The target was a bacterial carrier domain-containing protein, possibly a single domain of it. Its binding site lay across several helices and the adjoining loops, mixing nonpolar patches with charged side chains.

Target sequence: MDPAVRTFVDDIDATIRRFVRVPFTDASTLAEIGLDSLTTLRVVAALVPDGDREIDLAELADLKTLGQFRAWVAGQVTR

Starting antibody Fv: VH: EVTLKESGPALVKPTQTLTLTCTFSGFPLNYGFLAIGWIRQPPGKALEWLANIWANDRKYYNPSLKNRLTISKDTSKNQVVLTMTNMDPVDTATYYCARAVRRMALVWGQGTMVTVSS VL: DIQMTQSPSSLSASVGDRVTITCLASEDIYDKLAWYQQKPGKAPKLLIYAADILESGVPSRFSGSGSGTDYTLTISSLQPEDFATYYCQQYDSNSPTFGGGTKVEIK

The two are predicted to dock like this:
């Protein structure tokens, strides 16, 4: 794995851990780990570079698992 | 192995424009979260982040430098170029380029010392 | 800009000592803090990111801690190769900023 990818994923997980106090995996649902819509937006604001990028709320509403959330964040920063 | 190397003049006169090139290898600059950043360090002083450019050509410039900076890339050559206008003796520093993730410098070049003097 | 206040600016220590360096941010940086080591004439080297995650290949005697505005780098048992200058850096804002550095010298 490219060290830059590992570092990026680690930083995402560290940010998520500020808001999620239970164990989680890629299969964990956002609901079961306590990421309600407001908390999810706060995590996204902390993760997306430059902080002023428009966020597609419909895309966010379709995410169900942490693995989907991580993939979505990676897609936002690679555009 | 990831490497970066800075090149450019060691001596620049006041008011001249400094042009620095970062040549990198061992990684493609094609992930959106990857950037090449420029950081400087005056002799015996702290580090200062100057600019960075992401793979998607988005750019950051340190606002304290008041439009003196321009950053660009040539991905076919694995190069990033920084220009800094109106150089002054206070700009004497070692200039580093770095592979950046989330605005932190993961891998640094060896640095190039630039002296601004008459 | 987020100001980073690093302390002490220098310290003297012996091999085997426990060394603690602190970094205070002017506002919450949400654990988005990196620590770098720089030896004379060399580029800085990333040690820690996300406040407490060790970069690959960094010895386990280095650790990071803290939250909010208060962050700490600890070297549990100082080794001869650890005499260097250490910098913190926040990467929470669009304008990343560094602390002033802490020079760790041999006693």
């Amino acid at each position: 794995m490219d060290p830059a990818v590992r570092t990026f994923v680690d930083d995402i997980d560290a940010t998520i851990r500020r808001f999620v106090r239970v164990p989680f995996t890629d299969a964990s649902t956002l609901a079961e780990i306590g990421l309600d819509s407001l908390t999810t937006l706060r995590v996204v604001a902390a993760l997306v570079p430059d902080g002023d990028r428009e966020i597609d709320l419909a895309e966010l509403a379709d995410l169900k698992t942490l693995g989907q959330f991580r993939a979505w964040v990676a897609g936002q920063v690679t555009r | 192995e990831v490497t970066l190397k800075e090149s450019g003049p060691a001596l620049v006169k006041p008011t001249q424009t400094l042009t620095l090139t970062c040549t990198f290898s061992g990684f493609p600059l094609n992930y959106g979260f990857l950037a090449i950043g420029w950081i400087r360090q005056p002799p015996g002083k702290a580090l200062e982040w100057l600019a960075n450019i992401w793979a998607n050509d988005r750019k950051y410039y340190n606002p304290s430098l008041k439009n003196r900076l321009t950053i660009s890339k040539d991905t076919s050559k694995n190069q990033v170029v920084l220009t800094m206008t109106n150089m002054d003796p206070v700009d004497t520093a070692t200039y580093y380029c770095a592979r950046a993730v989330r605005r932190m410098a993961l891998v640094w070049g060896q640095g190039t010392m630039v002296t601004v003097s008459s | 800009d987020i100001q980073m206040t690093q302390s002490p600016s220098s310290l003297s220590a012996s091999v085997g000592d426990r060394v603690t360096i602190t970094c205070l941010a002017s506002e919450d940086i949400y654990d988005k803090l990196a620590w770098y080591q720089q030896k004379p004439g060399k580029a800085p080297k990333l040690l820690i990111y996300a406040a407490d995650i060790l970069e690959s290949g960094v010895p386990s005697r280095f650790s990071g801690s803290g939250s909010g505005t208060d962050y700490t780098l600890t070297i549990s048992s100082l080794q001869p190769e650890d005499f260097a200058t250490y910098y913190c850096q926040q990467y929470d804002s669009n304008s990343p900023t560094f602390g002033g550095g802490t020079k760790v010298e041999i006693k």

All structures and binding effects were computed rather than measured, and may be mistaken. Numbering is sequential along each chain. Binder residues are marked VH or VL, and unmarked residues belong to the target.

Initially, CDR-H3 lay against Ala4, Thr7 and Phe8 and paired arginines with Asp2, Asp11 and Asp50, while VL contacted Asp10, Asp11 and Arg18. Each variant was built on and compared with the working design, the best so far.

## Variant 1

The modeled complex suggested that VL S56R with VL D92L tightened binding. In CDR-L3, VL Leu92 packed against Ala46, where the aspartate had lacked a steady contact. In CDR-L2, VL Arg56 sat near the like-charged Arg6, and elsewhere VH Arg103 lost its salt bridge to Asp50. The new nonpolar contact was a plausible benefit, although neither swap was isolated. Both were carried forward.

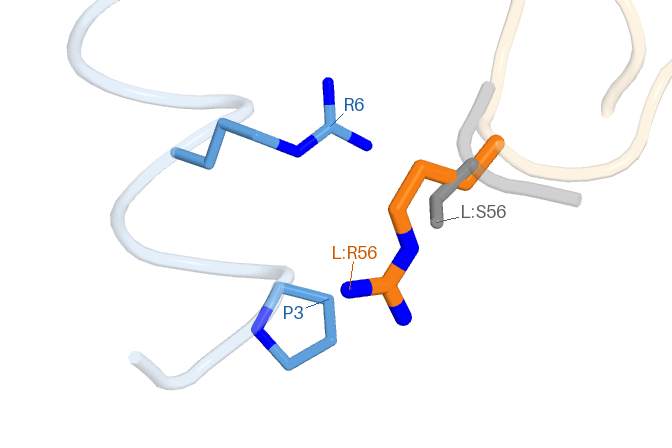
VL S56R is shown near Pro3 and Arg6, with the old side chain gray, the new one orange and target residues blue. Each close-up shows one of several predicted models, with close polar atoms joined by dashes; the text follows the consensus of the predictions, so the two can differ.

## Variant 2

With VH R99V, VH V101I and VL Y49N, binding was expected to be far weaker. No reliable pose emerged. In CDR-H3, VH Arg99 had paired with Asp2 and VH Val101 had touched Ala4 and Phe8. Framework residue VL Tyr49 had covered Thr7 and hydrogen-bonded to Asp10. Losing both a charge pair and an aromatic surface may have mattered, and the swaps were discarded.

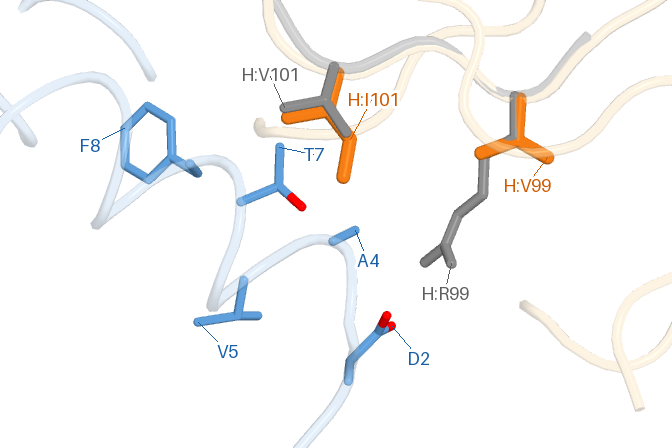
VH V101I and R99V are overlaid on the earlier pose near Asp2, Ala4 and Phe8.

## Variant 3

Predicted binding by the VL K32Q variant trailed that of the working design. In CDR-L1, VL Lys32 had formed a salt bridge with Asp11 and hydrogen bonds to its backbone and to Thr15. Neutral glutamine only grazed Ala46, suggesting that the positive amine anchored this network. Lysine stayed.

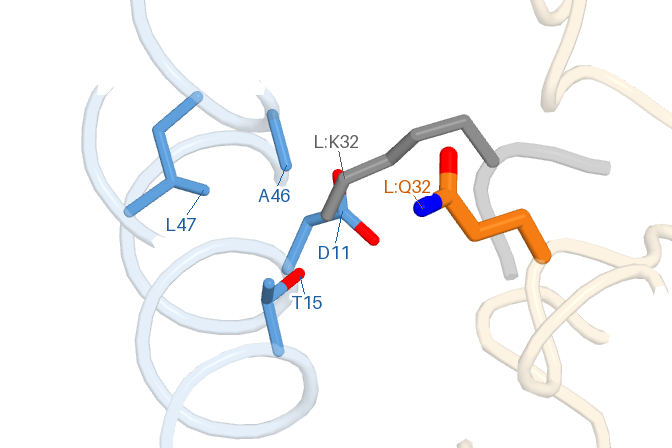
VL K32Q is shown with Asp11, Thr15 and Ala46.

## Variant 4

VH M104R likely disfavored complex formation, by a large margin. In CDR-H3, VH Met104 had rested against Thr7 and Asp11, whereas the variant could not be placed confidently. Despite the nearby acid, the space probably suited a flexible nonpolar chain better than a bulky charged group. Methionine was retained.

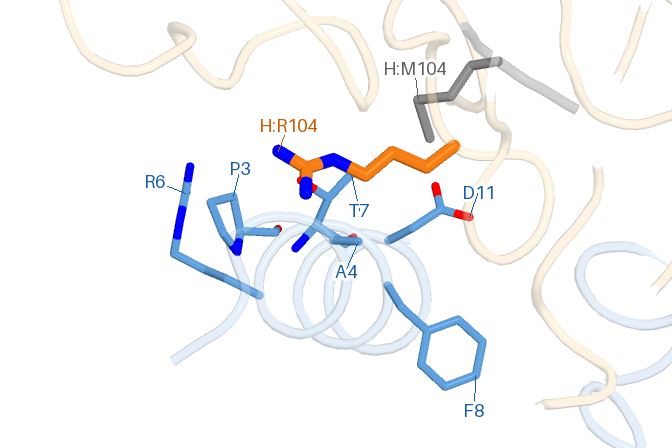
VH M104R is overlaid on the earlier pose near Thr7 and Asp11.

## Variant 5

VH M104A, VH A105P and VL R56S together were predicted to bind worse. Alanine lost the packing of VH Met104, and VH Leu106 left Ala4. Neither VH Pro105 nor VL Ser56 made steady contact. The shorter side chain or a proline-constrained loop could have been responsible. None was kept.

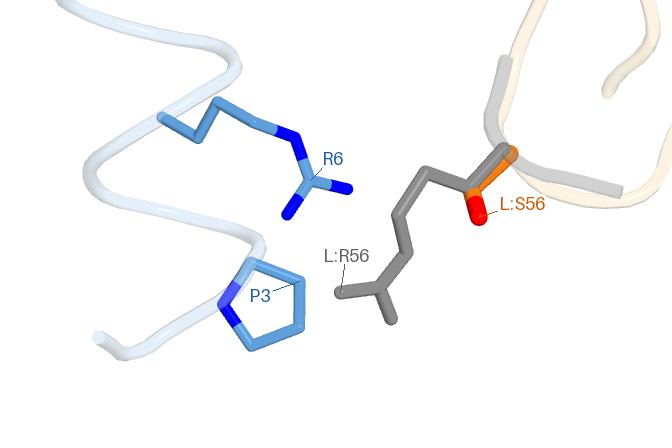
VL R56S is shown with Pro3 and Arg6.

## Variant 6

Modeling suggested that VL Y30W, Y49P and I53V greatly loosened binding, and it gave no dependable pose. VL Tyr30 had lain against Arg18, Phe19 and Ala46, while VL Tyr49 and VL Ile53 had met Asp10. Proline removed a hydrogen-bonding ring and may have distorted the framework, though its share was unresolved. The set was dropped.

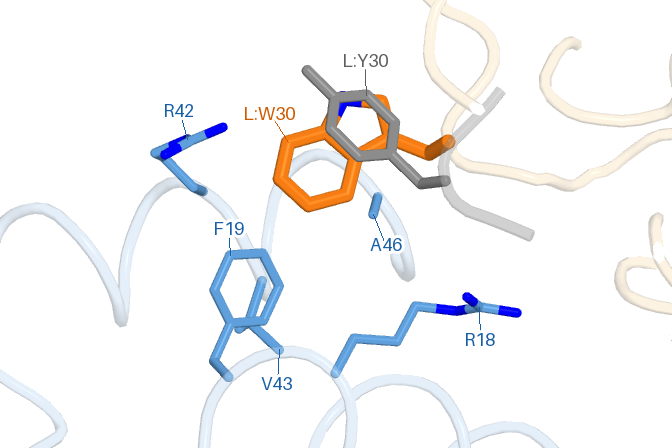
VL Y30W is shown with Arg18, Phe19 and Ala46.

## Variant 7

For VH L34D, VH M104K and VL R56S, expected binding was much weaker. The variant had no trustworthy pose and was set aside. Lysine put a charge where VH Met104 had packed, as arginine had earlier. VH Leu34 had only brushed Ala4, so any harm from aspartate might have arisen within the antibody.

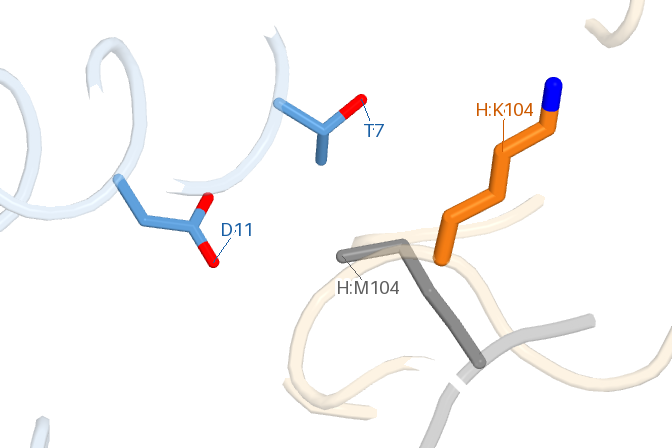
VH M104K is shown with Thr7 and Asp11.

## Variant 8

Computed binding by the VL L92Y variant surpassed that of the working design. Tyrosine preserved the packing against Ala46 and added a hydrogen bond to the Ala45 backbone. A ring tipped with a hydroxyl apparently suited this nonpolar patch edged by exposed backbone. The swap entered the working design.

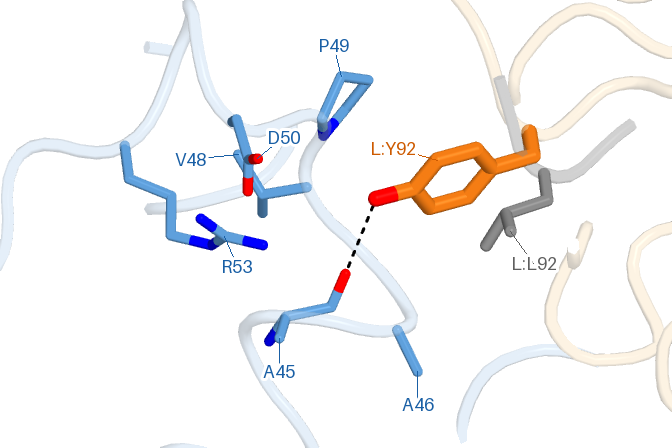
VL L92Y is shown with Ala45, Ala46 and Arg53.

## Variant 9

VL I53T likely disfavored complex formation. In CDR-L2, VL Ile53 had packed against Asp10, and the smaller threonine held no steady contact. Even beside an acidic residue, reach seemed more useful than polarity, and isoleucine stayed.

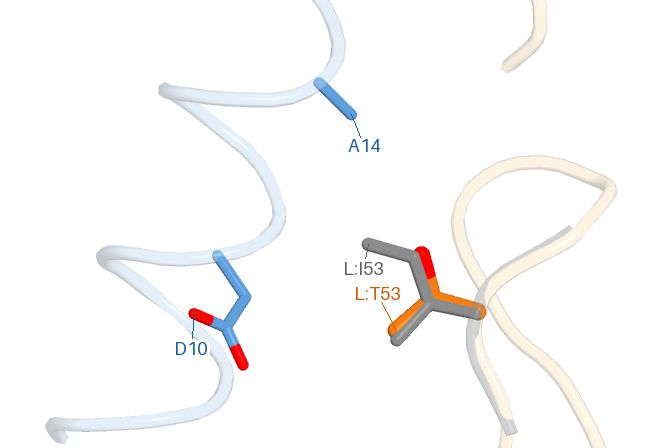
VL I53T is shown with Asp10 and Ala14.

## Variant 10

VH M104Y with VL K32Y was predicted to bind far worse, and no pose was well defined. Both original side chains had touched Asp11. Two rigid rings may have crowded that residue while removing its salt bridge to the lysine. Neither swap was kept.

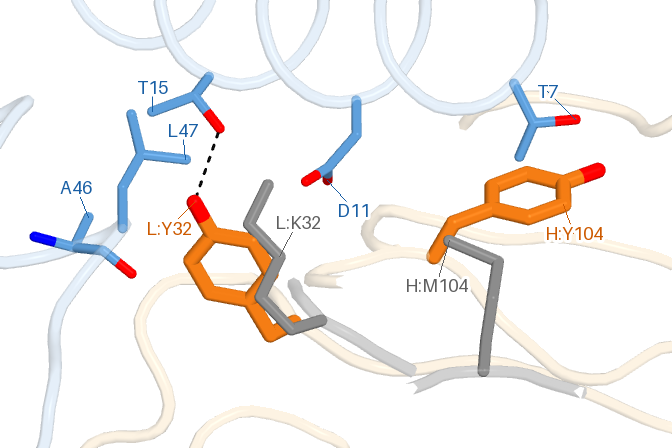
VL K32Y and VH M104Y are shown with Thr7, Asp11 and Thr15.

## Variant 11

The modeled complex suggested that VH W54F, VL K32Y and VL Y49H loosened binding sharply. VH Phe54 gained packing against Pro49, and VL His49 preserved the contacts with Thr7 and Asp10. VL Tyr32 still hydrogen-bonded to Thr15 but no longer engaged Asp11, the likeliest cost given the VL K32Q result. All were discarded.

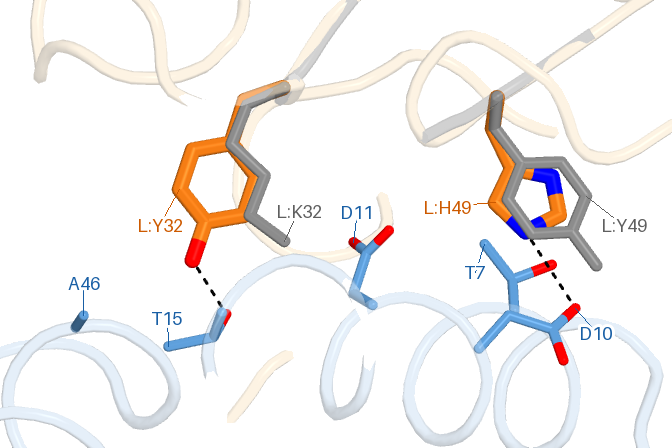
VL K32Y and Y49H are shown near Asp10, Asp11 and Thr15, with the old binder overlaid on the new pose.

## Variant 12

With VH N56S and VL R56S, binding was expected to be weaker. In CDR-H2, VH Asn56 had hydrogen-bonded to the Thr78 backbone, while the shorter serine merely grazed Arg79. VL position 56 only brushed Arg6 either way, making the lost bond the more plausible cause. The pair was dropped.

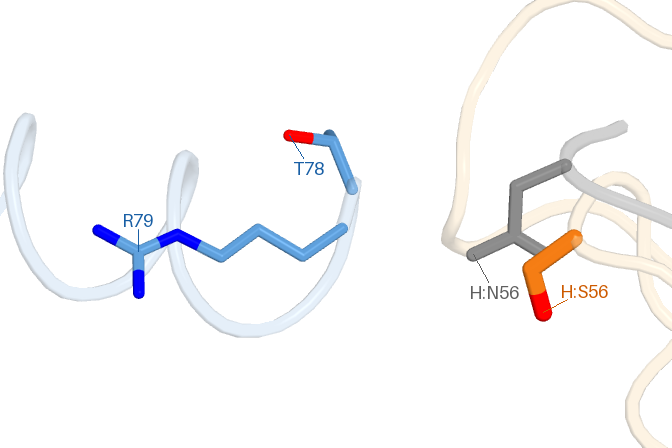
VH N56S is shown with Thr78 and Arg79.

## Variant 13

Predicted binding with VH L106M, VL E55Q and VL R56S surpassed that of the working design. In CDR-H3, VH Met106 spanned Pro3, Ala4 and Thr7, where leucine had reached only Ala4. Both CDR-L2 positions remained marginal. Elsewhere, VH Arg103 met Pro49, VL Tyr30 gained a backbone hydrogen bond with Arg18, and VL Tyr92 hydrogen-bonded to Arg53. Methionine's reach may have helped, but it was not tested alone. All three swaps were carried forward.

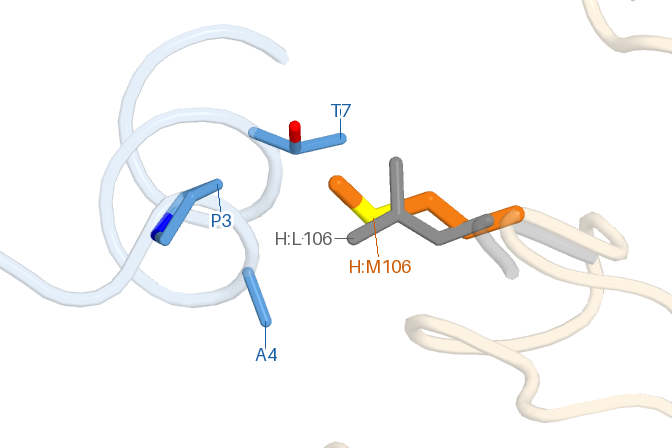
VH L106M is shown with Pro3, Ala4 and Thr7.

## Variant 14

VH M104R with VL Y92D likely disfavored complex formation severely, leaving no credible pose. The arginine had already been unfavorable alone, and aspartate removed the side chain that had engaged Ala45, Ala46 and Arg53. The working design was unchanged.

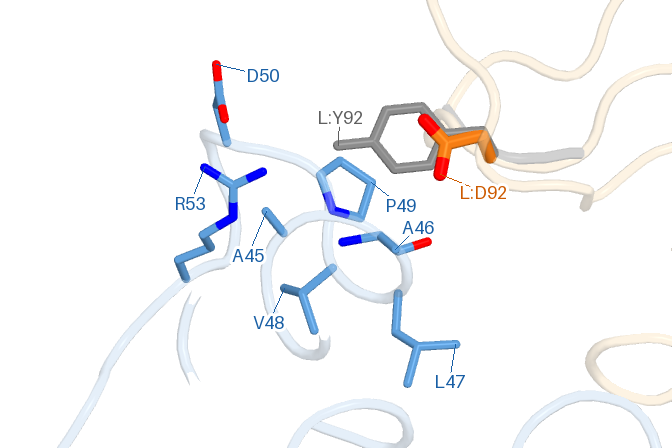
VL Y92D is overlaid on the earlier pose near Ala45, Ala46 and Arg53.

## Variant 15

The combination of VH G32L, VH N56R and VL Y30F bound worse in the model. In CDR-H1, VH Leu32 gained packing against Thr78, but VH Arg56 lost the hydrogen bond to that backbone. VL Phe30 kept Ala46 and released Arg18. The added packing apparently failed to offset these losses, and the set was dropped.

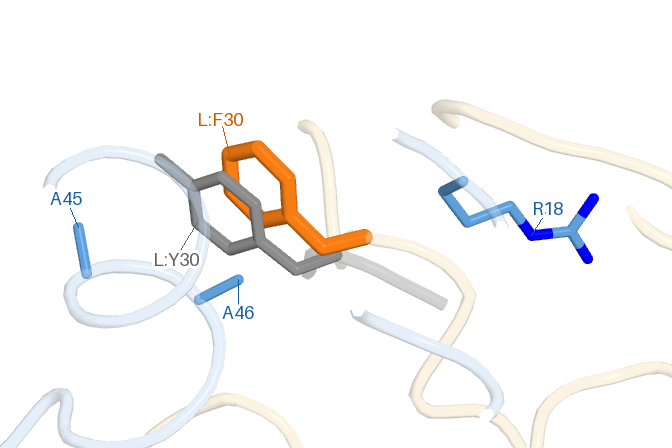
VL Y30F is shown with Arg18 and Ala46.

## Variant 16

Modeling suggested that VL I53R with VL Y92D greatly loosened binding. Each formed a salt bridge, VL Arg53 with Asp10 and VL Asp92 with Arg18. However, the new arginine approached the like-charged Arg17, the tyrosine's contacts vanished, and VH Arg58 left Arg79. The new charge pairs seemed a poor exchange and were not kept.

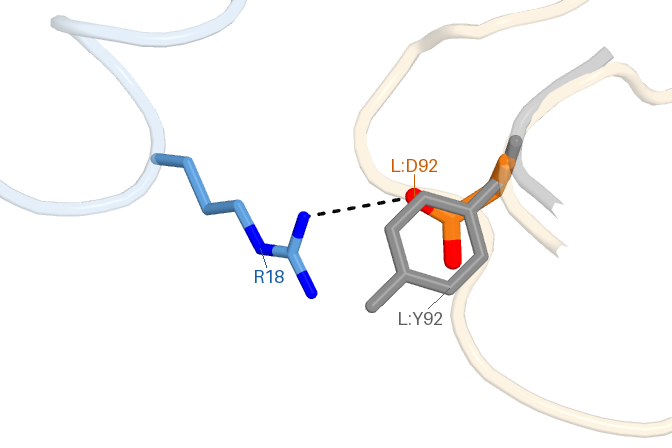
VL Y92D is shown near Arg18, with the old binder overlaid on the new pose.

## Variant 17

For VL D31W, Y92L and S93Y, expected binding was far weaker. VL Trp31 lay against Arg18 and Phe19 but gave up the aspartate's salt bridge. VL Leu92 and VL Tyr93 both met Pro49, and the hydrogen bonds of VL Tyr92 disappeared. Although Arg18 found other partners, added nonpolar bulk apparently could not replace the original polar contacts. The swaps were discarded.

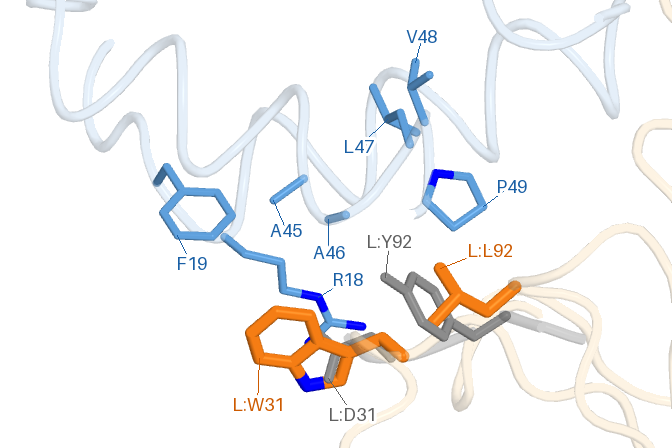
VL Y92L and D31W are shown with Arg18, Phe19, Ala46 and Pro49.

## Variant 18

Computed binding with VH Y31L, VL D52S and VL Y92L trailed far behind that of the working design. VH Leu31 scarcely reached Val5, where tyrosine had packed. VL Leu92 kept Ala46 but lost the hydrogen bonds to Ala45 and Arg53. VL position 52 had no steady contact either way, so the lost tyrosines offered the clearest explanation. None was retained.

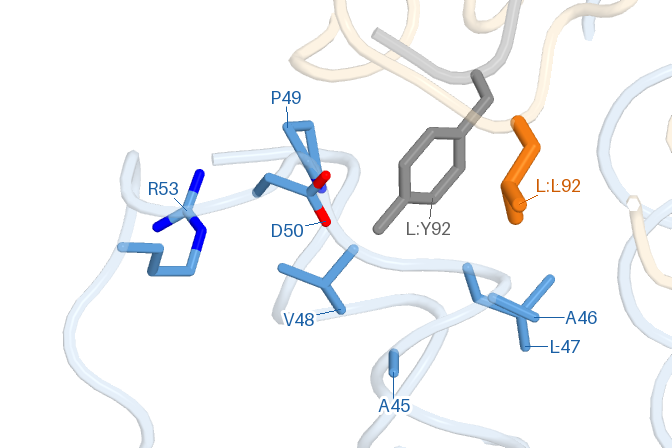
VL Y92L is shown with Ala45, Ala46 and Arg53.

## Final design and target preferences

Variant 13 was the best overall and was predicted to bind far better than the starting design, with moderate confidence in its interface. Its net swaps were VH L106M, VL E55Q and VL D92Y.

Final sequences: VH: EVTLKESGPALVKPTQTLTLTCTFSGFPLNYGFLAIGWIRQPPGKALEWLANIWANDRKYYNPSLKNRLTISKDTSKNQVVLTMTNMDPVDTATYYCARAVRRMAMVWGQGTMVTVSS VL: DIQMTQSPSSLSASVGDRVTITCLASEDIYDKLAWYQQKPGKAPKLLIYAADILQSGVPSRFSGSGSGTDYTLTISSLQPEDFATYYCQQYYSNSPTFGGGTKVEIK

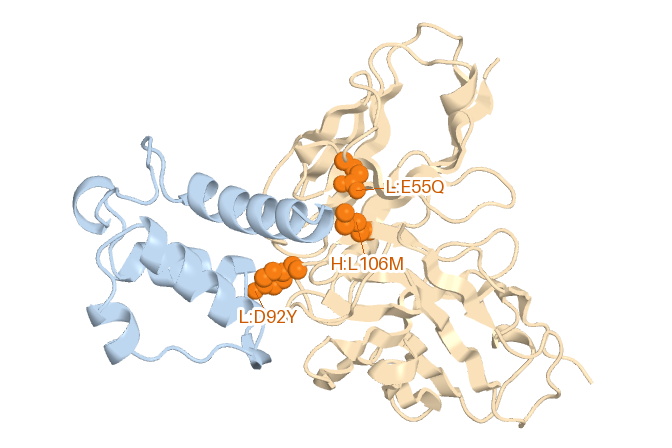
The final complex is shown with the target pale blue, the binder pale orange and side chains that differ from the start as orange spheres.

The predictions favored nonpolar side chains along the helix from Pro3 to Phe8, supplied by VH Phe33, VH Val101, VH Met104 and VH Met106. Complementary charges surrounded them, with VL Lys32 and VH Arg102 at Asp11, VH Arg99 at Asp2, and VL Asp31 at Arg18. Asp10 took packing from VL Ile53 and a hydrogen bond from VL Tyr49. Exposed backbone suited hydrogen-bonding side chains, namely VL Tyr92 at Ala45 and VH Asn56 at Thr78.

Single swaps gave the clearest support to VL Lys32, VL Ile53, VL Tyr92 and VH Met104, while the other preferences rested on grouped swaps or modeled contacts. The predictions argued against adding charge at VH position 104, removing it at VL position 32, shortening VL Ile53, or trading VL Tyr92 for packing alone or for a new salt bridge.